Designing a minibinder against Rhizobium ClpS

The target was ClpS, the ATP-dependent Clp protease adaptor from Rhizobium.

Target sequence: MAENDVVLAPRVKTTPKVEKPKLYKVLLFNDDYTPREFVVMVLKYVFRADGSSAEKIMLTAHMKGSSVVAVYTKDIAETKVKEAMDLAKEAGFPLMFTAEPEE

Starting minibinder: IELDFKDSEEAERFLKKFMRRLSPSTRRFLRRLYESRDYRGFLAFAAIFFEELAERGALNDEEREELKFLIEIFKEEIKQ

Modelled complex:
């Protein structure tokens, strides 16, 4: 007769405190000096927008003064904004992006 | 980055030289264009950065002439 000794210790679950991820939206602002093709290419190659999305974002900024480019976690948003702003600065354009909390 | 210019080792030498004068972010951007096979985009945008470098960069007269030569080659390639 085989005896199976199953000892079940009470399970103490440590539930990690889950913080809601804080997301940041990246905004593009219109200006009268930056060539539209430069804006579209920054959107495509820094922010990974496809060509049609990049055109739409650029045109929205032109028509409304600003446009939402994308939403990221804080560190990613700040990194991508810096990359885009450095490109604009080195090209001599006043192109501006910001990263703002989405709430 | 390797570009096929018609029999112009000088253009390739100048490209390598002046790419080093651009920021890491700008070099990465231009590399993405090249790797995406957007060669006309690469030439057009490199010319933009090089024109700003030629105008406002700390270049001596010889370097400025070399860079202007490179910019002209890029603009001619874009026309074709």
């Amino acid at each position: 007769m085989a005896e199976n000794d199953v000892v079940l210790a009470p399970r103490v679950k440590t539930t990690p405190k889950v913080e809601k991820p804080k997301l940041y939206k990246v905004l593009l602002f219109n200006d009268d000096y930056t060539p539209r093709e430069f804006v579209v290419m920054v959107l495509k190659y820094v922010f990974r927008a496809d060509g049609s999305s990049a055109e739409k974002i650029m045109l929205t900024a032109h028509m409304k003064g600003s446009s939402v480019v994308a939403v990221y976690t804080k560190d990613i948003a700040e990194t991508k904004v810096k990359e885009a702003m450095d490109l604009a600065k080195e090209a001599g354009f006043p192109l501006m992006f910001t990263a703002e909390p989405e709430e | 980055i390797e570009l096929d210019f018609k029999d112009s080792e000088e253009a390739e030498r100048f490209l390598k030289k002046f790419m080093r004068r651009l920021s890491p972010s700008t070099r990465r951007f231009l590399r993405r264009l090249y790797e995406s096979r957007d060669y006309r985009g690469f030439l057009a945008f490199a010319a933009i950065f090089f024109e700003e470098l030629a105008e406002r960069g700390a270049l001596n007269d010889e370097e400025r002439e070399e860079l202007k030569f490179l910019i002209e080659i890029f603009k001619e390639e874009i026309k074709q």

Every structure here was predicted, and every binding outcome was computed from those structures rather than measured.

The first mutant, S23V+S25K+E52W, was predicted to bind far more weakly than the start. In a binder loop, S23 had hydrogen bonded to target E90 through both backbone and side chain, and valine kept neither bond. K25 in helix 2 formed a salt bridge to target D86, and W52 in helix 3 lay against target E90 and A91, but the binder shifted. The lost bonds were one plausible cause.

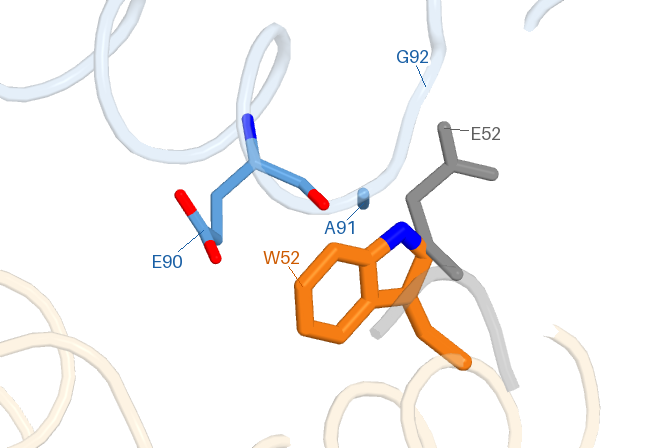
E52W near target E90, A91 and G92, with the old side chain gray, the new one orange and target residues blue. In every panel, a dashed line is a polar contact in that particular model; a bond that most other predictions lack is treated as absent in the text.

The model suggested that L22H+F29L+F45I greatly hindered recognition of the target. Loop residue H22 gained a hydrogen bond to target E90, but L29 in helix 2 no longer reached target M41, and I45 in helix 3 lost target E37. Removing two aromatic rings may have left this largely hydrophobic surface poorly covered.

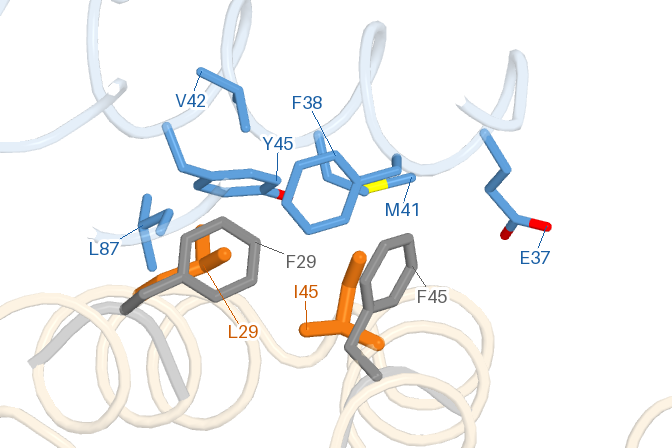
F29L and F45I with target E37, F38, M41, V42, Y45 and L87.

Binding was computed for F29E+L33I+F49I, and it fell below that of the start. I33 still touched target Y45, but I49 lost target F38 and L87. E29 gave up target M41 and Y45 and brought a negative charge close to target E83, a likely source of repulsion.

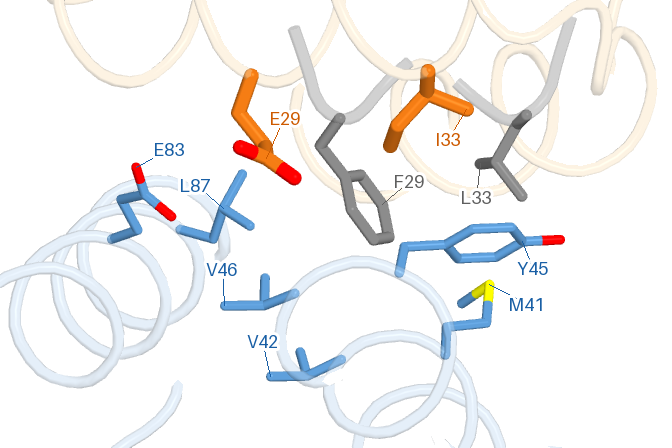
F29E and L33I with target M41, Y45, E83 and L87.

R28K+F29N+R32Q made the binder far less sticky in the prediction. In the start, both helix 2 arginines had formed salt bridges to target E83, while F29 covered target M41, Y45 and L87. The mutant could not be placed reliably, so its new contacts were unknown.

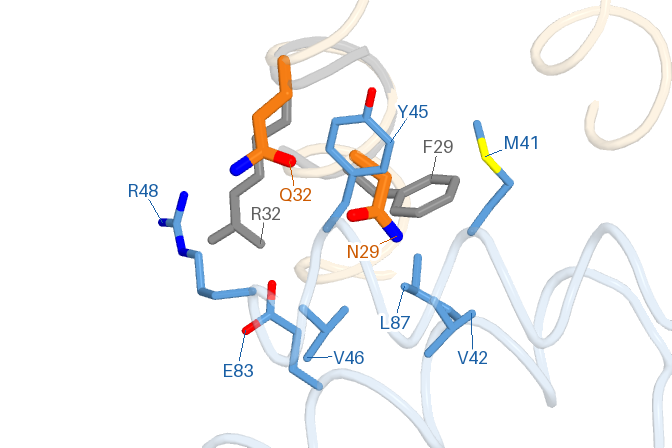
F29N and R32Q overlaid on the earlier pose, near target M41, Y45, E83 and L87.

Modelling S23N+T26K+I48V suggested much poorer binding, again without a trustworthy pose. The binder's S23 and T26 had both hydrogen bonded to target E90, and I48 had rested on target F93. Small hydroxyl side chains suit a nearby carboxylate, and longer replacements may not have fitted around it.

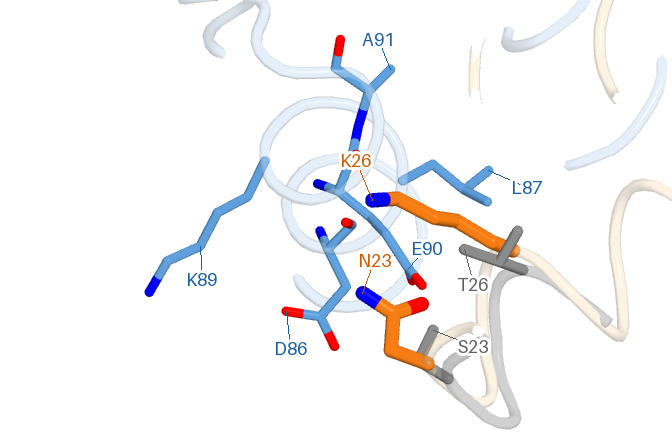
T26K and S23N overlaid on the earlier pose, near target D86, L87 and E90.

With L33E+F45L+E52Q, the grip on the target was expected to weaken. E33 added a hydrogen bond to target Y45, and Q52 stayed against target A91 and G92. However, L45 lost target E37, and the binder's T26 slipped off target L87. Losing a ring or placing a charge beside target M41 could have outweighed the new bond.

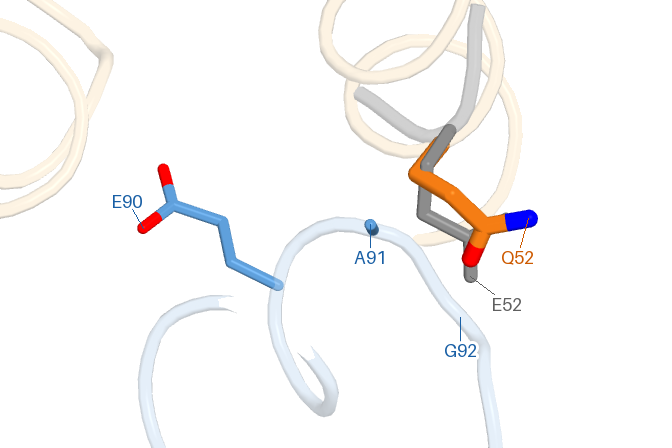
E52Q beside target E90, A91 and G92.

The L33I+S36A+N60T mutant was predicted to bind more strongly than the start. In helix 2, I33 reached target M41 as well as Y45, and A36 settled against that tyrosine, which serine had only grazed. Loop position 60 made no lasting target contact either way. Better nonpolar packing around target Y45 was a reasonable explanation, though no substitution was tested alone. All three were carried forward in the best design so far.

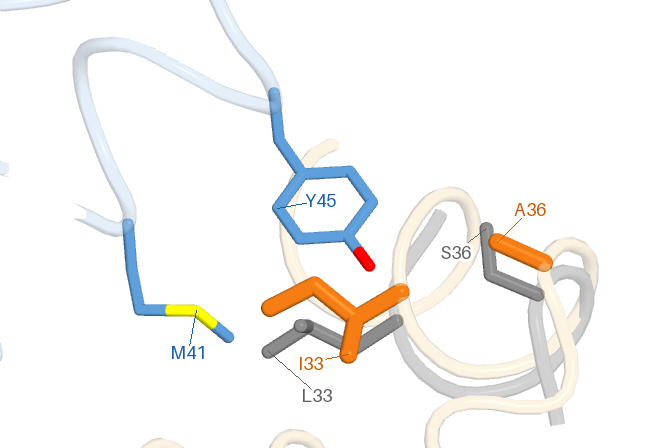
L33I and S36A beside target M41 and Y45.

The model suggested that adding A44Q left recognition about the same. Alanine at this helix 3 position had no consistent partner, and glutamine merely brushed target E37. The substitution was not kept.

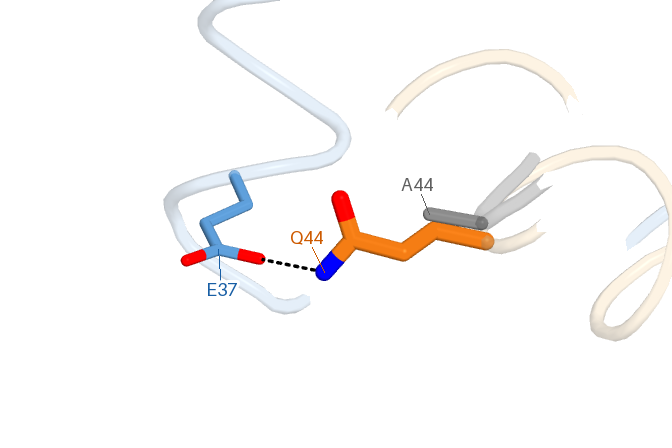
A44Q beside target E37.

Binding was next computed for F49L, which helped. Leucine in helix 3 kept target E90 and A91 but let go of F38 and L87. Elsewhere, the binder's D38 gained a salt bridge to target K44 and packing against Y45, and the binder's F45 reached target V42, while F29 lost target M41 and V42. The smaller side chain seemed to let the binder settle differently. L49 joined the best design so far.

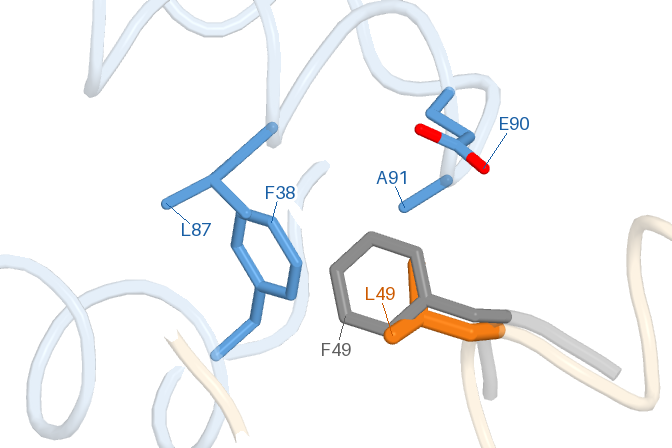
F49L with target F38, L87, E90 and A91.

F29Y+A44L+L49I left the modelled binder far less sticky than the best design so far. Y29 hydrogen bonded to target E83, whose salt bridge switched from the binder's R32 to R28, and R32 sat near the like charge of target R48. L44 gained target E37, while I49 lost target E90. The new hydrogen bond may have disturbed a better arrangement of charges.

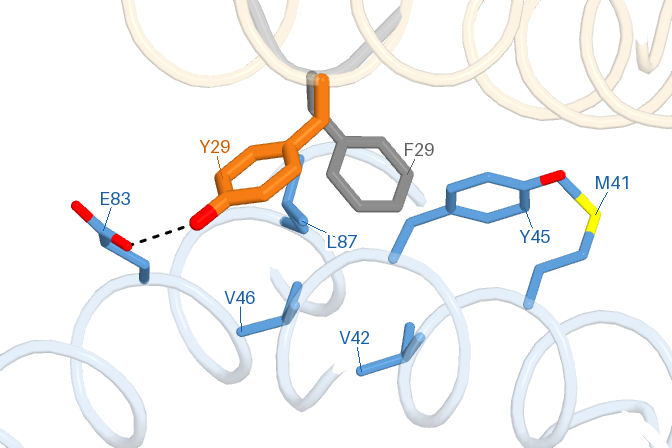
F29Y with target Y45, V46, E83 and L87.

The calculation for F45R+L49F+E52I pointed to much poorer binding and gave no dependable pose. The binder's F45 had nestled among target F38, M41, V42 and L87, a greasy patch probably ill suited to arginine. The mutant also undid the helpful F49L and replaced the glutamate lying against target A91 and G92.

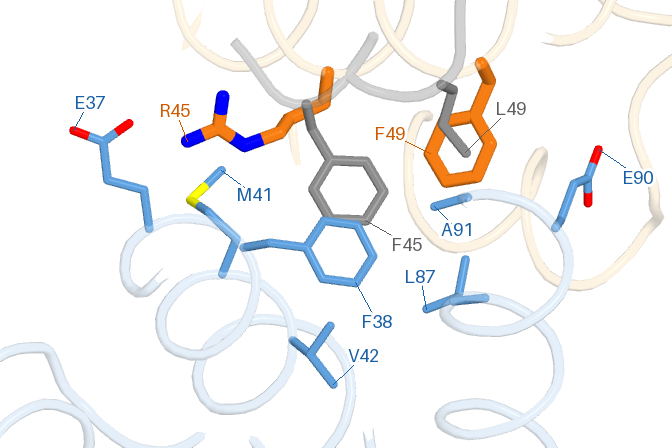
L49F and F45R with target F38, M41, V42, L87, E90 and A91.

With S23Y+F45Y+E52R, binding was expected to stay roughly unchanged. Y23 leaned on target E90 without serine's hydrogen bonds, but the binder's S25 and the backbone of T26 made new ones to it, perhaps compensating. The binder's Y45 kept target F38 and M41, and R52 bonded to the backbone of target A91 and G92. None of these substitutions was carried forward.

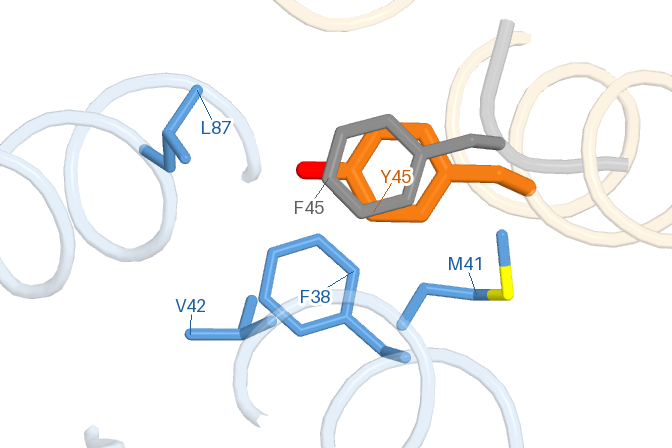
F45Y with target F38, M41, V42 and L87.

The F74N mutant was predicted to bind far more weakly than the best design so far. Neither residue at this helix 4 position stayed in touch with the target, so contacts did not explain the drop. Phenylalanine may have supported the binder's own fold in a way that polar asparagine could not.

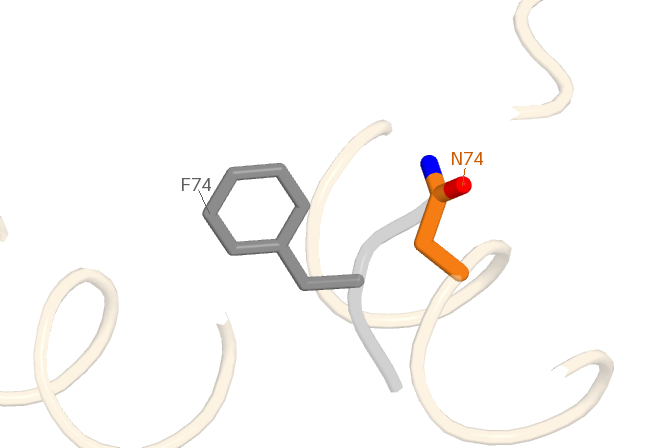
F74N with the old binder overlaid on the new pose and no target residue close enough to draw.

The model suggested that S23N+F29W+I48W severely hindered recognition. N23 kept the hydrogen bonds to target E90, W29 additionally reached target E83, and W48 spread onto target P35 and E37. Yet the binder's R32 lost both its hold on target Y45 and its salt bridge to E83. The added bulk may have displaced that arginine.

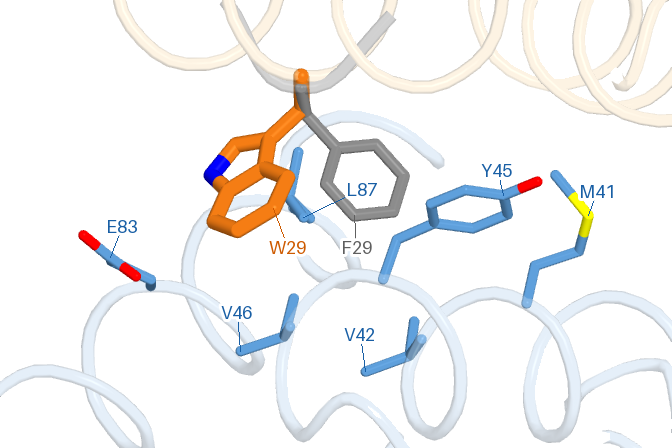
F29W with target Y45, V46, E83 and L87.

Binding was computed for S23R+T26R+G41F, and it suffered badly, with no convincing pose. Long arginines replaced the two hydroxyl residues that had held target E90, and a ring replaced a helix 3 glycine that had just skimmed target M41. Crowding at either site was a possible cause.

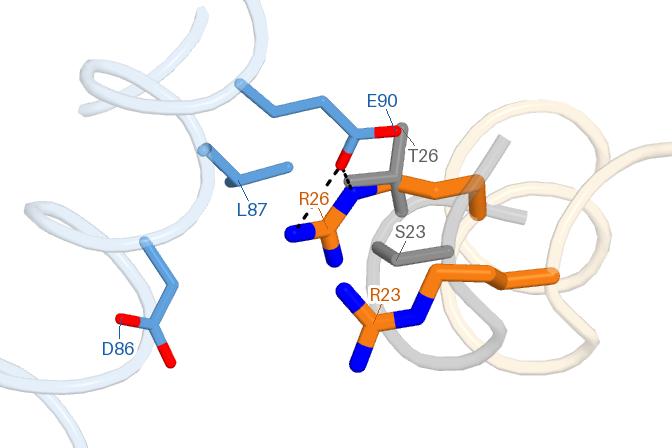
T26R and S23R near target D86, L87 and E90.

F14M+I48D+E63Q made the binder stickier in the prediction. D48 lay against target F38 and F93, as isoleucine had, and the binder's L22 regained its packing on target E90. Positions 14 in helix 1 and 63 in helix 4 had no stable target contact before or after. These small differences did not reveal which substitution helped, or why. All three entered the best design so far.

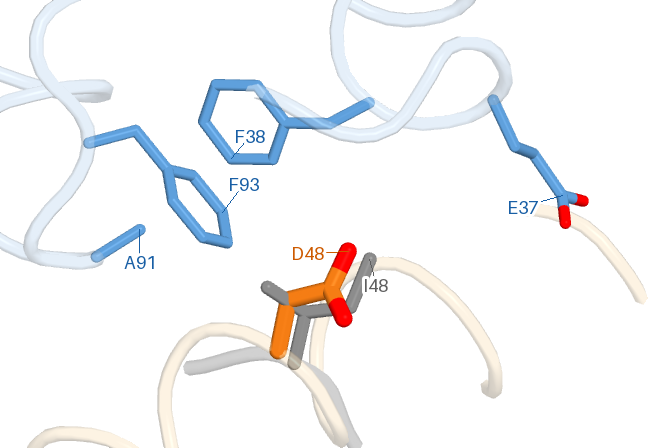
I48D with target E37, F38, A91 and F93.

Modelling T26S+L49V+E52Y suggested poorer binding. S26 kept the hydrogen bond to target E90 but, lacking threonine's methyl group, no longer touched target L87. V49 and Y52 retained the same partners around target A91, while the binder's F45 lost target M41 and V42. Thinner hydrophobic packing probably contributed.

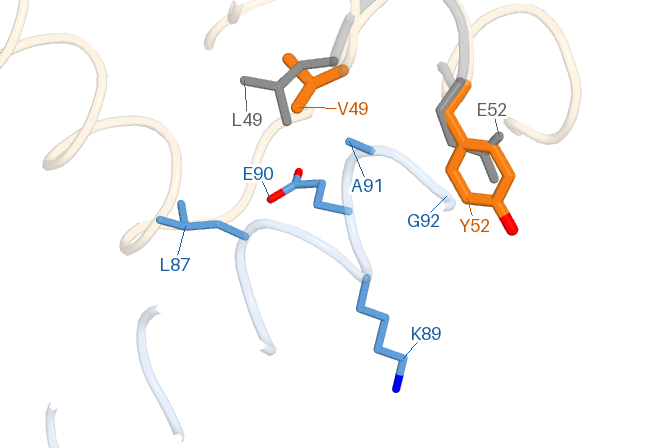
E52Y and L49V with target L87, E90, A91 and G92.

With S23V+D38A+L49F, the hold on the target was expected to weaken sharply, and the binder's placement was uncertain. Valine removed a hydroxyl that had bonded to target E90, alanine removed the carboxylate that had engaged target K44 and Y45, and phenylalanine reversed the earlier gain at position 49. Any of these could have mattered.

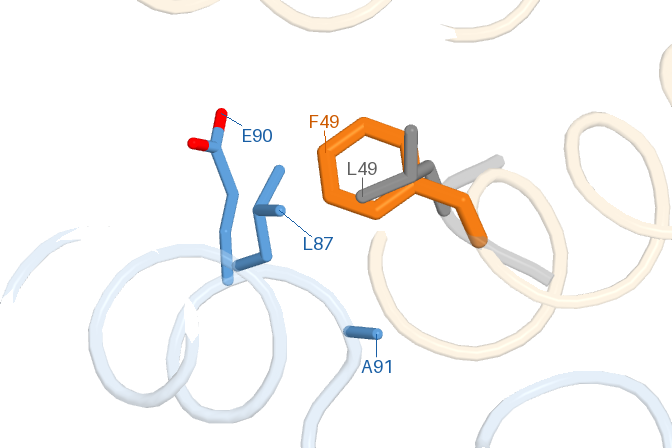
L49F overlaid on the earlier pose, near target L87, E90 and A91.

The best design overall carried F14M+L33I+S36A+I48D+F49L+N60T+E63Q and was predicted to bind far better than the start, with a confidently modelled interface.

Final sequence: IELDFKDSEEAERMLKKFMRRLSPSTRRFLRRIYEARDYRGFLAFAADLFEELAERGALTDEQREELKFLIEIFKEEIKQ

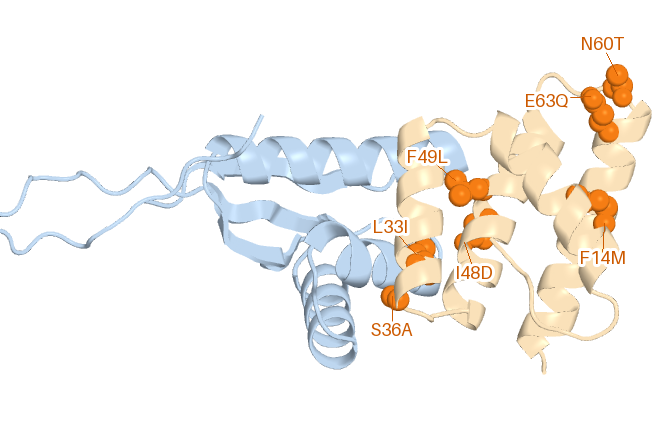
The final complex, with the target pale blue, the binder pale orange and side chains that differ from the start as orange spheres.

Against ClpS, the predictions favored a hydrophobic center with polar anchors around it. The binder's F29 covered target Y45, V46 and L87, and its F45 covered target F38, M41, V42 and L87. Every mutant replacing F29 fared worse, and tyrosine was the only replacement tolerated at binder position 45, though all came with other substitutions. Leucine beat phenylalanine at position 49, the only gain traced to a single substitution. Nonpolar I33 and A36 beside target Y45 were favored as part of a group, as was D48 beside target F38 and F93.

For the anchors, the predictions favored hydrogen bond donors facing target E90, here S23 and T26, along with a positive R32 for target E83 and a negative D38 for target K44. They disfavored combinations that put a charge at binder position 29 or 45, a long basic side chain at 26, or tryptophans at 29 and 48. They also favored keeping the binder's F74, even though it lay outside the interface.